# Tuning a nanobody against ComE operon protein 1

The target is bacterial ComE operon protein 1, possibly just one domain of it: MKRLKSIITFSFVLMLISSAGFTTETSSKVNINKATIQELTQLPGIGESTAKNIVAYREKVGGFKTIDELKNVKGIGEKKFERIKDLITTEDKPKEKQNP

The starting binder is a 126-residue nanobody: QVQLQESGGGLVQAGGSLRLSCAASERTSSLYSMGWFRQGPGKEREFAAAIALLIEIRYYADSVKGRFTISRDNDKNTVYLQMNSLKPDDTAVYYCAAPSRKRRQFSPAPEDYDYWGQGTQVTVSS

Backbone model:
Amino acid sequence: MKRLKSIITFSFVLMLISSAGFTTETSSKVNINKATIQELTQLPGIGESTAKNIVAYREKVGGFKTIDELKNVKGIGEKKFERIKDLITTEDKPKEKQNP
Amino acid sequence: QVQLQESGGGLVQAGGSLRLSCAASERTSSLYSMGWFRQGPGKEREFAAAIALLIEIRYYADSVKGRFTISRDNDKNTVYLQMNSLKPDDTAVYYCAAPSRKRRQFSPAPEDYDYWGQGTQVTVSS
């Protein structure tokens, strides 16, 4: 009932119309080489099974060298990777006193 | 189990600001996320903002993006909603909510939240 499709289809692009109805922000990226299963399951679309696969993969190969290697993990295809690529990293910016 | 208490609501003129607080019992140290919902006159309860507490991903409804900011204070088990550039359409009862401890994924749906505060009224007049 609540679907006024005609409003969506007339290209109200001036407002950067979002199909999801919400946006995401993060203050820092999740280091996939250090993150716990609990932390990984907070990434969009990453359930516990996939989080376990991430940890298993990183241990098998000695750590992710690029975030693109996540696509080698069972349960992470192209679509899921695109959802999370901007939220993750393979290296902390070490306690780099950001802006010393 | 988890008790949530909102504060900071009130009457403000359009263009003004308010800061809502949601204090959680100490058991919420095991919670994975907290969020804010609102219900305006004659409307259904709708998502406003949420924060994933372990990795600090923040979520905002499109209607509040850029005007509202969700944040947390680790030392007080408290989550805040800073509301700037308020409009009459922001008038609503604002509810703090948290899902069960087992849910780690964000959801904008109220039915996915198990713990709710009593709500705090925000009224924006012109």
């Amino acid at each position: 009932m609540k679907r006024l499709k005609s409003i969506i289809t007339f290209s109200f692009v001036l407002m950067l119309i979002s199909s999801a109805g919400f946006t995401t922000e993060t203050s820092s990226k999740v280091n996939i080489n250090k993150a716990t299963i609990q932390e990984l399951t907070q990434l969009p679309g990453i359930g516990e099974s996939t989080a376990k696969n991430i940890v298993a993969y990183r241990e098998k190969v000695g750590g992710f060298k690029t975030i693109d290697e996540l696509k080698n993990v069972k349960g992470i295809g192209e679509k899921k990777f695109e959802r999370i690529k901007d939220l993750i990293t393979t290296e902390d910016k070490p306690k780099e006193k950001q802006n010393p | 189990q988890v008790q949530l208490q909102e504060s900071g609501g009130g009457l403000v003129q359009a263009g003004g600001s308010l800061r809502l607080s949601c204090a959680a019992s100490e058991r919420t140290s095991s919670l994975y996320s907290m969020g804010w919902f609102r219900q305006g006159p004659g409307k259904e309860r709708e998502f406003a903002a949420a924060i994933a507490l372990l990795i600090e991903i923040r979520y905002y409804a499109d209607s509040v993006k850029g005007r509202f900011t969700i944040s947390r204070d680790n030392d007080k088990n408290t989550v805040y909603l800073q509301m700037n550039s308020l409009k009459p359409d922001d008038t609503a009862v604002y509810y703090c909510a948290a899902p069960s401890r087992k849910r780690r994924q964000f959801s904008p749906a109220p039915e996915d939240y198990d713990y709710w505060g009593q709500g705090t009224q925000v009224t924006v007049s012109s």

The site included the target's F22–E25 strand, the helical residues Q38, E39, T41 and Q42, and the L43–G47 loop. Numbering runs sequentially along each chain, without an antibody scheme.

Every structure and outcome here was computed, and no affinity was measured. Each step swapped binder residues in the best design so far, called the reference, which changed only when a variant beat it.

## 1. Y32W

Y32W was predicted to reduce affinity. In CDR1, the tyrosine had hydrogen-bonded to target Q38. Tryptophan rested against Q38 and Q42 instead, keeping its backbone bond to Q42, while binder R104 lost hold of T41 and Q42. The larger ring apparently did not make up for the lost polar contacts.

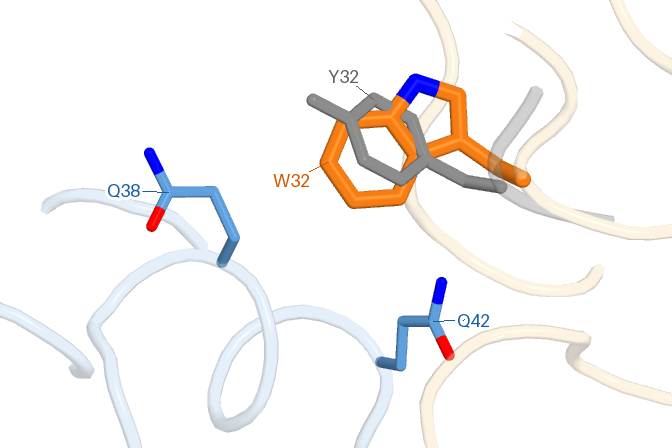
Y32W beside target Q38 and Q42, with the old side chain gray, the new one orange and target residues blue. The close-ups each come from a single predicted structure, whose polar contacts are dashed; only those that persist from model to model count as bonds in the text.

## 2. I55L

Applied to the reference, I55L disfavored binding in the model. This CDR2 isoleucine had nestled against target V30, E39, Q42 and L43. Leucine packed against only V30 and E39, though binder Y32 and I57 gained contacts. Moving the side chain's branch outward may have spoiled the fit.

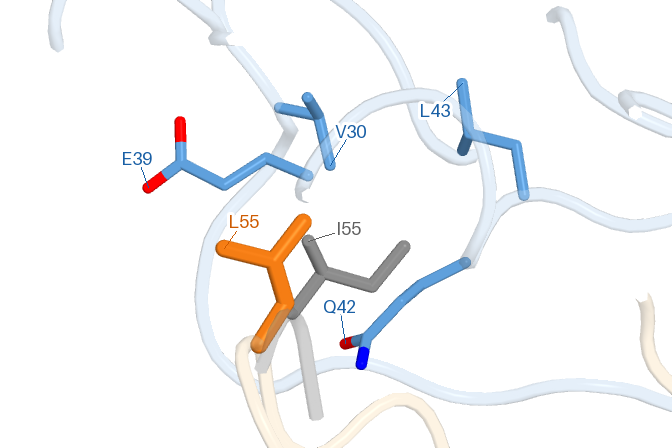
I55L with target V30, E39, Q42 and L43.

## 3. L54G

With L54G, the binder was expected to grip the target far worse. The CDR2 leucine had covered Q38, E39 and Q42 on the target helix, and the variant could not be placed reliably. Glycine removes that covering surface and probably loosens the loop too.

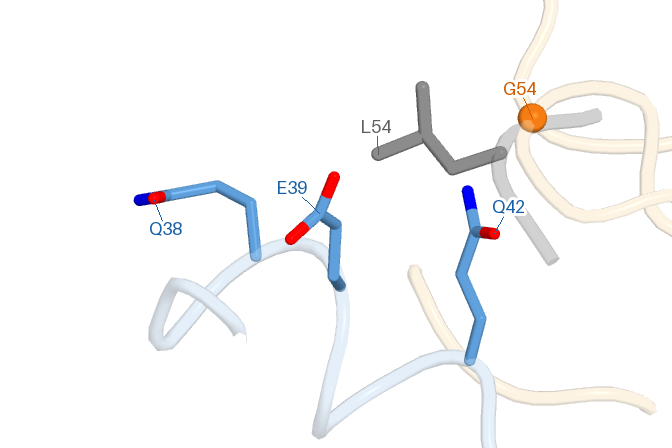
L54G by target Q38, E39 and Q42.

## 4. I57N

For I57N, predicted binding strength shrank sharply. The isoleucine, also in CDR2, had leaned on target T24, and no dependable complex emerged with asparagine. A polar amide may be a poor substitute for hydrocarbon here.

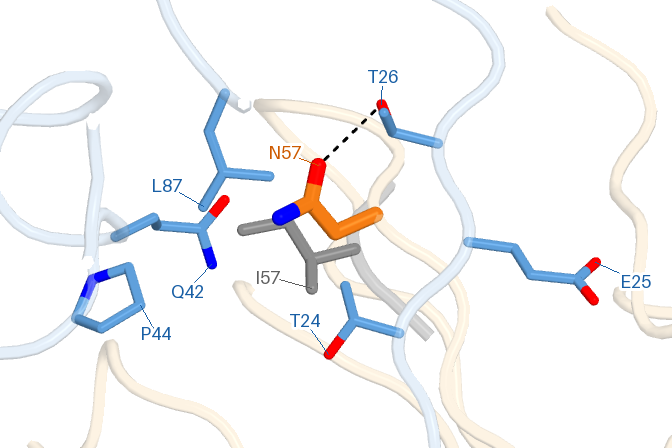
I57N among target T24, E25, T26, Q42, P44 and L87.

## 5. A52I+L54G+E56G

A52I+L54G+E56G cut predicted affinity heavily. Binder A52 had only grazed target Q42, and E56 the E25–S27 stretch. The variant's position was uncertain, but L54G had done as much alone, so this says little about the other swaps.

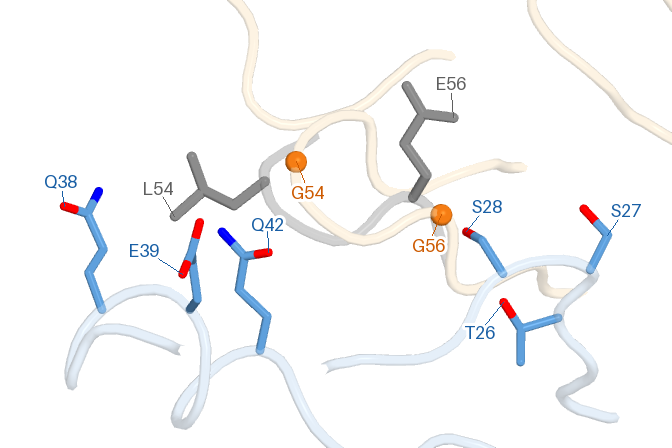
L54G and E56G with target T26–S28, Q38, E39 and Q42.

## 6. I55T

I55T favored binding in the model and became the reference. Threonine gave up target L43 but kept V30, E39 and Q42, adding a side-chain hydrogen bond to Q42. Binder Y32 gained bonds to the T41 and Q42 backbone, while R104 let go of both residues. Threonine branches close to the backbone, like isoleucine, so it plausibly preserved the fit while giving the glutamine a polar partner.

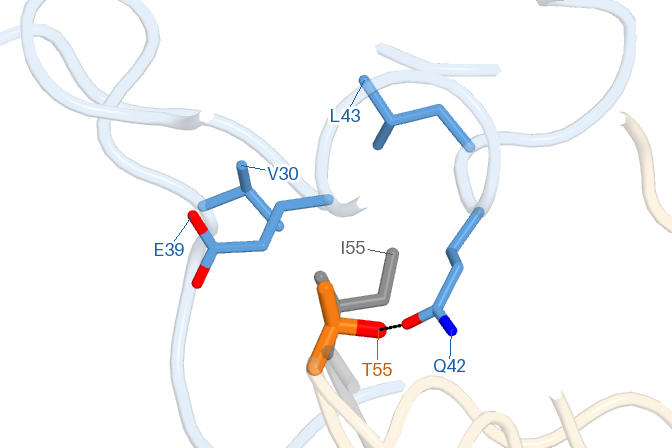
I55T with target V30, E39, Q42 and L43.

## 7. A52G+L54F+R104K

With A52G+L54F+R104K, the modelled grip was far worse. In the reference, A52 touched target Q42, L54 lay on the helix, and R104 in CDR3 formed a salt bridge with E48. The variant had no reliable placement, leaving the loss impossible to assign to one swap.

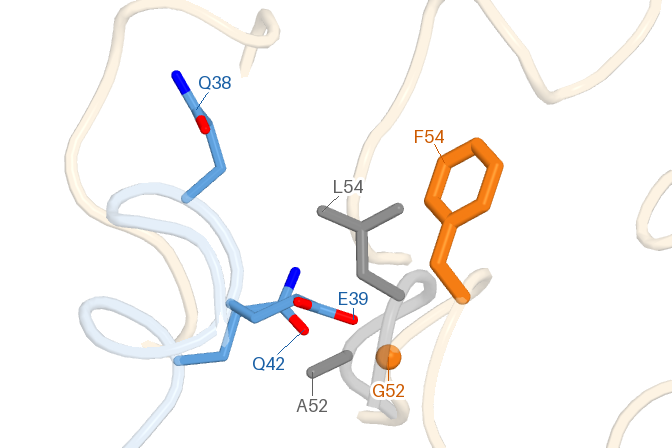
L54F and A52G laid onto the earlier design's pose, with target Q38, E39 and Q42.

## 8. L54F

For L54F alone, computed binding strength fell steeply. Phenylalanine kept target Q38 and Q42 but left E39. Binder Y32 lost its bonds to the T41 and Q42 backbone and I57 left T24, while Q105 gained bonds to the target backbone. The bulkier ring may have shifted the interface unfavorably in this background.

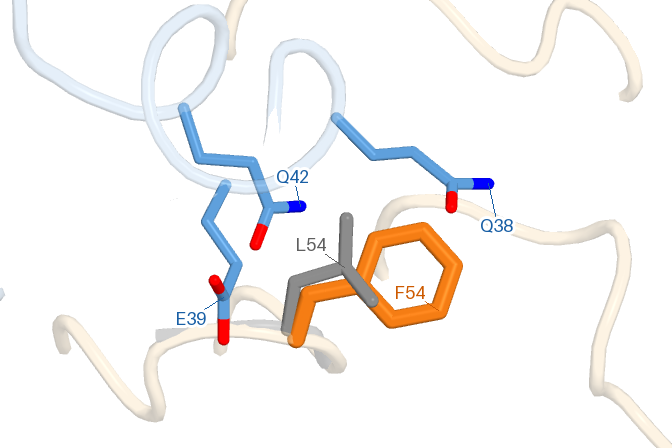
L54F with target Q38, E39 and Q42, the old binder laid onto the new pose.

## 9. S33G+A52G+L54F

S33G+A52G+L54F was strongly affinity-reducing in the prediction. S33, in CDR1, had made no lasting target contact, whereas A52 and L54 both touched Q42. No trustworthy complex resulted. Since L54F was already costly, the glycines' own effects stayed unclear.

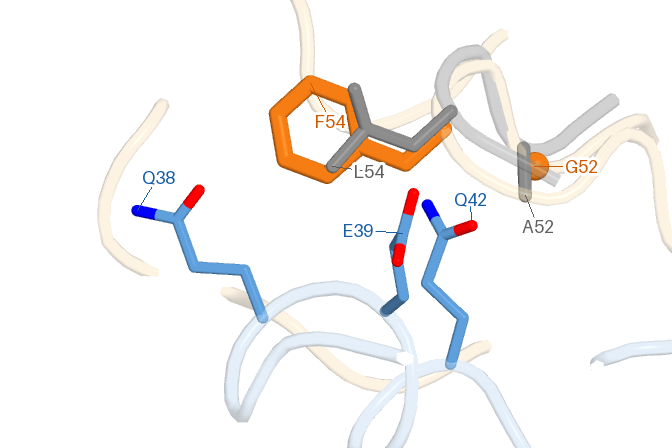
L54F and A52G near target Q38, E39 and Q42.

## 10. L54F+E56N

Applied to the reference, L54F+E56N strongly disfavored predicted binding. F54 retained all of leucine's partners this time, and N56 only brushed target E25 and T26, as glutamate had. Elsewhere, binder Y32 and Y59 lost bonds to the Q42 backbone, and I57 left L87. Keeping the E39 contact was evidently not enough.

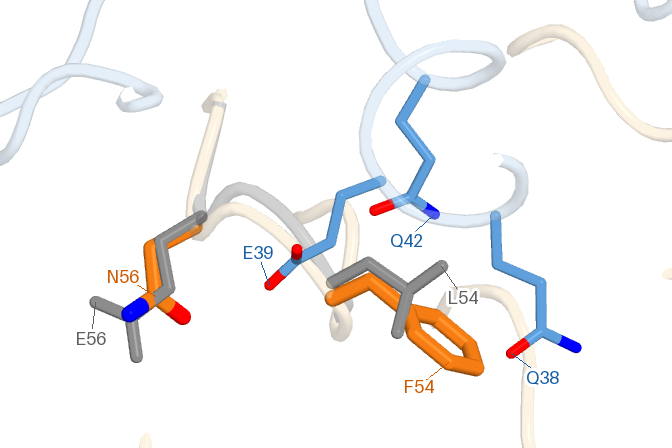
L54F and E56N with target Q38, E39 and Q42, the old binder laid onto the new pose.

## 11. R104K+D114E

With R104K+D114E, the binder was predicted to grip worse. Lysine preserved the salt bridge to target E48 and added a backbone bond to T41, while binder Q105 slipped off G47. Position 114 had no steady target contact either way. These small changes do not clearly explain the loss.

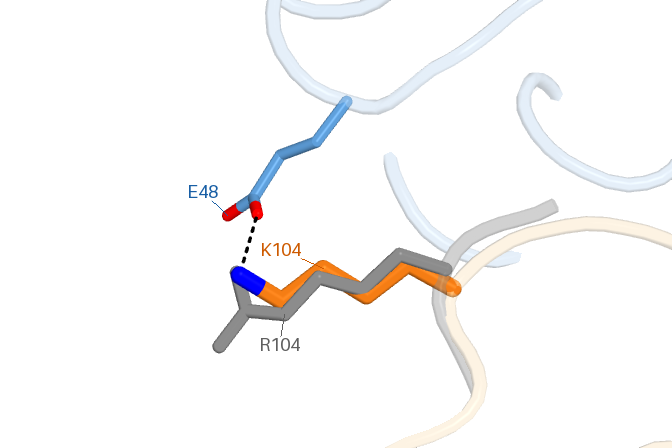
R104K beside target E48.

## 12. A52G

For A52G, expected binding strength shrank. Alanine's methyl group had pressed against target Q42, which glycine hardly reached. Binder Y32 gained contact with Q38, but framework D62 lost its backbone bond with G21. Even this small side chain seems to help seat CDR2.

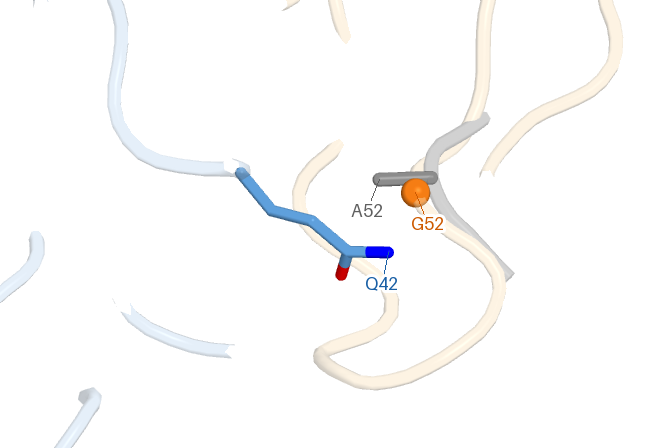
A52G next to target Q42.

## 13. L54F+E56N+R101P

L54F+E56N+R101P enhanced predicted affinity, and all three swaps were carried forward. F54 lay against target Q38 and Q42, N56 remained marginal, and binder Y32 lost its bond to the Q42 backbone. Position 101, in CDR3, had no steady target contact before or after.

Only R101P separated this variant from step 10, so it made the difference in this background. The contacts do not show why, though proline may have steadied CDR3.

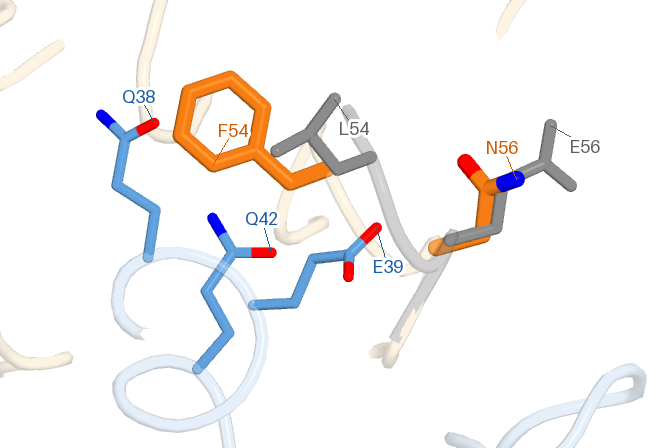
L54F and E56N with target Q38, E39 and Q42.

## 14. Y59V+R104G

Y59V+R104G heavily disfavored binding in the model. Y59, in CDR2, had spanned target F22, T24 and P44 and hydrogen-bonded to the Q42 backbone, while R104 had rested on E48. The variant could not be positioned with confidence. Both swaps removed long contacting side chains, and either could be responsible.

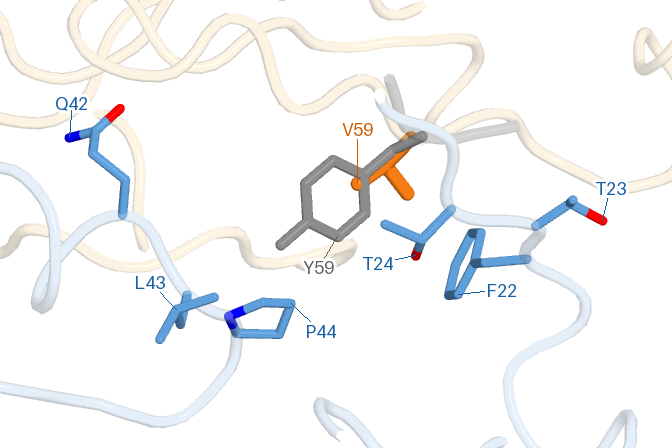
Y59V with target F22–T24 and Q42–P44.

## 15. S33G+N56D

With S33G+N56D, the predicted grip improved, giving a new reference. Where asparagine had skimmed the target, D56 bonded to T26 through its backbone and to S27 through its side chain. Binder R104 regained its E48 salt bridge and added a backbone bond there, and F106 paired with the T41 backbone. Aspartate suits a serine hydroxyl, but G33, though making no steady contact, may have contributed through loop shape.

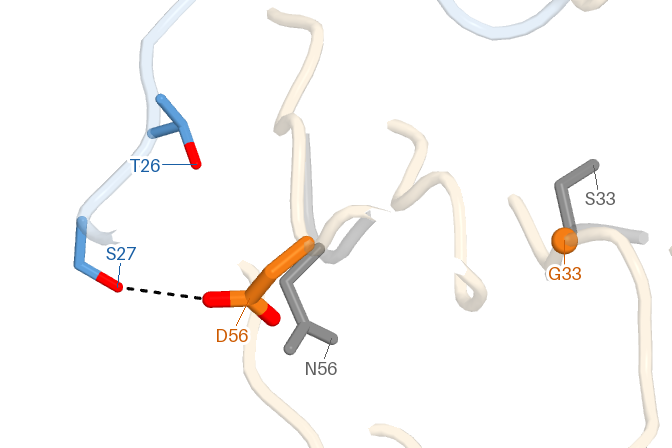
N56D and S33G with target T26 and S27.

## 16. Y32F+I57L+P108D

For Y32F+I57L+P108D, computed binding strength dropped sharply, and no credible complex emerged. Y32F removed the hydroxyl that bonded to target T41. I57L reshaped a side chain touching T24, L43 and L87, and P108D put a charge where CDR3 had met the F22 ring. Any of these could have hurt.

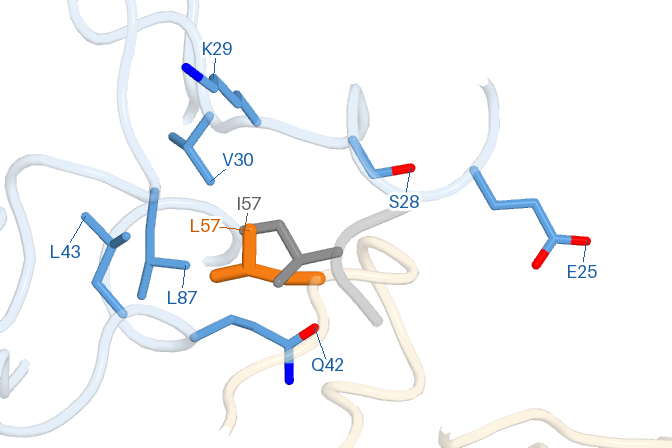
I57L with target E25, S28–V30, Q42, L43 and L87.

## The final design

The best design came from step 15 and carried S33G+L54F+I55T+E56D+R101P. It was predicted to bind far better than the start, with a confidently modelled interface.

Its sequence was: QVQLQESGGGLVQAGGSLRLSCAASERTSSLYGMGWFRQGPGKEREFAAAIALFTDIRYYADSVKGRFTISRDNDKNTVYLQMNSLKPDDTAVYYCAAPSPKRRQFSPAPEDYDYWGQGTQVTVSS

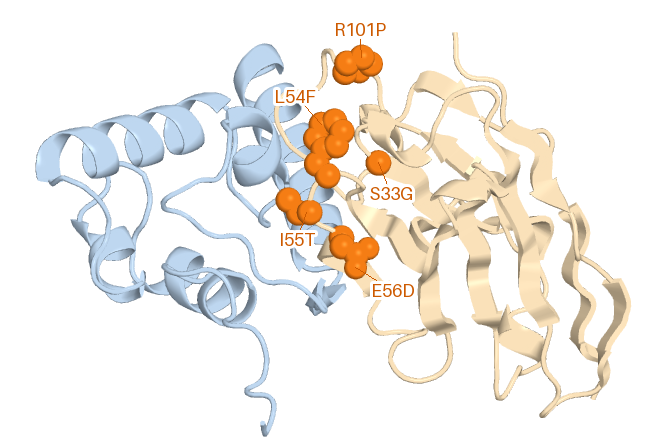
The final complex, with the target pale blue, the binder pale orange and side chains that differ from the start as orange spheres.

## What this target wants

The predictions favor a binder that surrounds target Q42. That meant a tyrosine at binder position 32, a small alanine at 52, and a threonine at 55 offering both packing and a hydrogen bond. Position 54 favored a sizeable hydrophobic side chain, though phenylalanine paid off only alongside P101.

Along the target strand, binder R58, Y60 and D62 supplied backbone pairing, while I57, Y59 and P108 provided nonpolar cover around T24 and F22. At the edges, the best model used an aspartate at 56 for target S27 and an arginine at 104 for E48, although neither was tested alone.

The predictions argue against glycine at 52 or 54, tryptophan at 32, leucine at 55 and asparagine at 57. They also favor judging swaps in context, since a residue with no steady target contact turned a large predicted loss into a gain.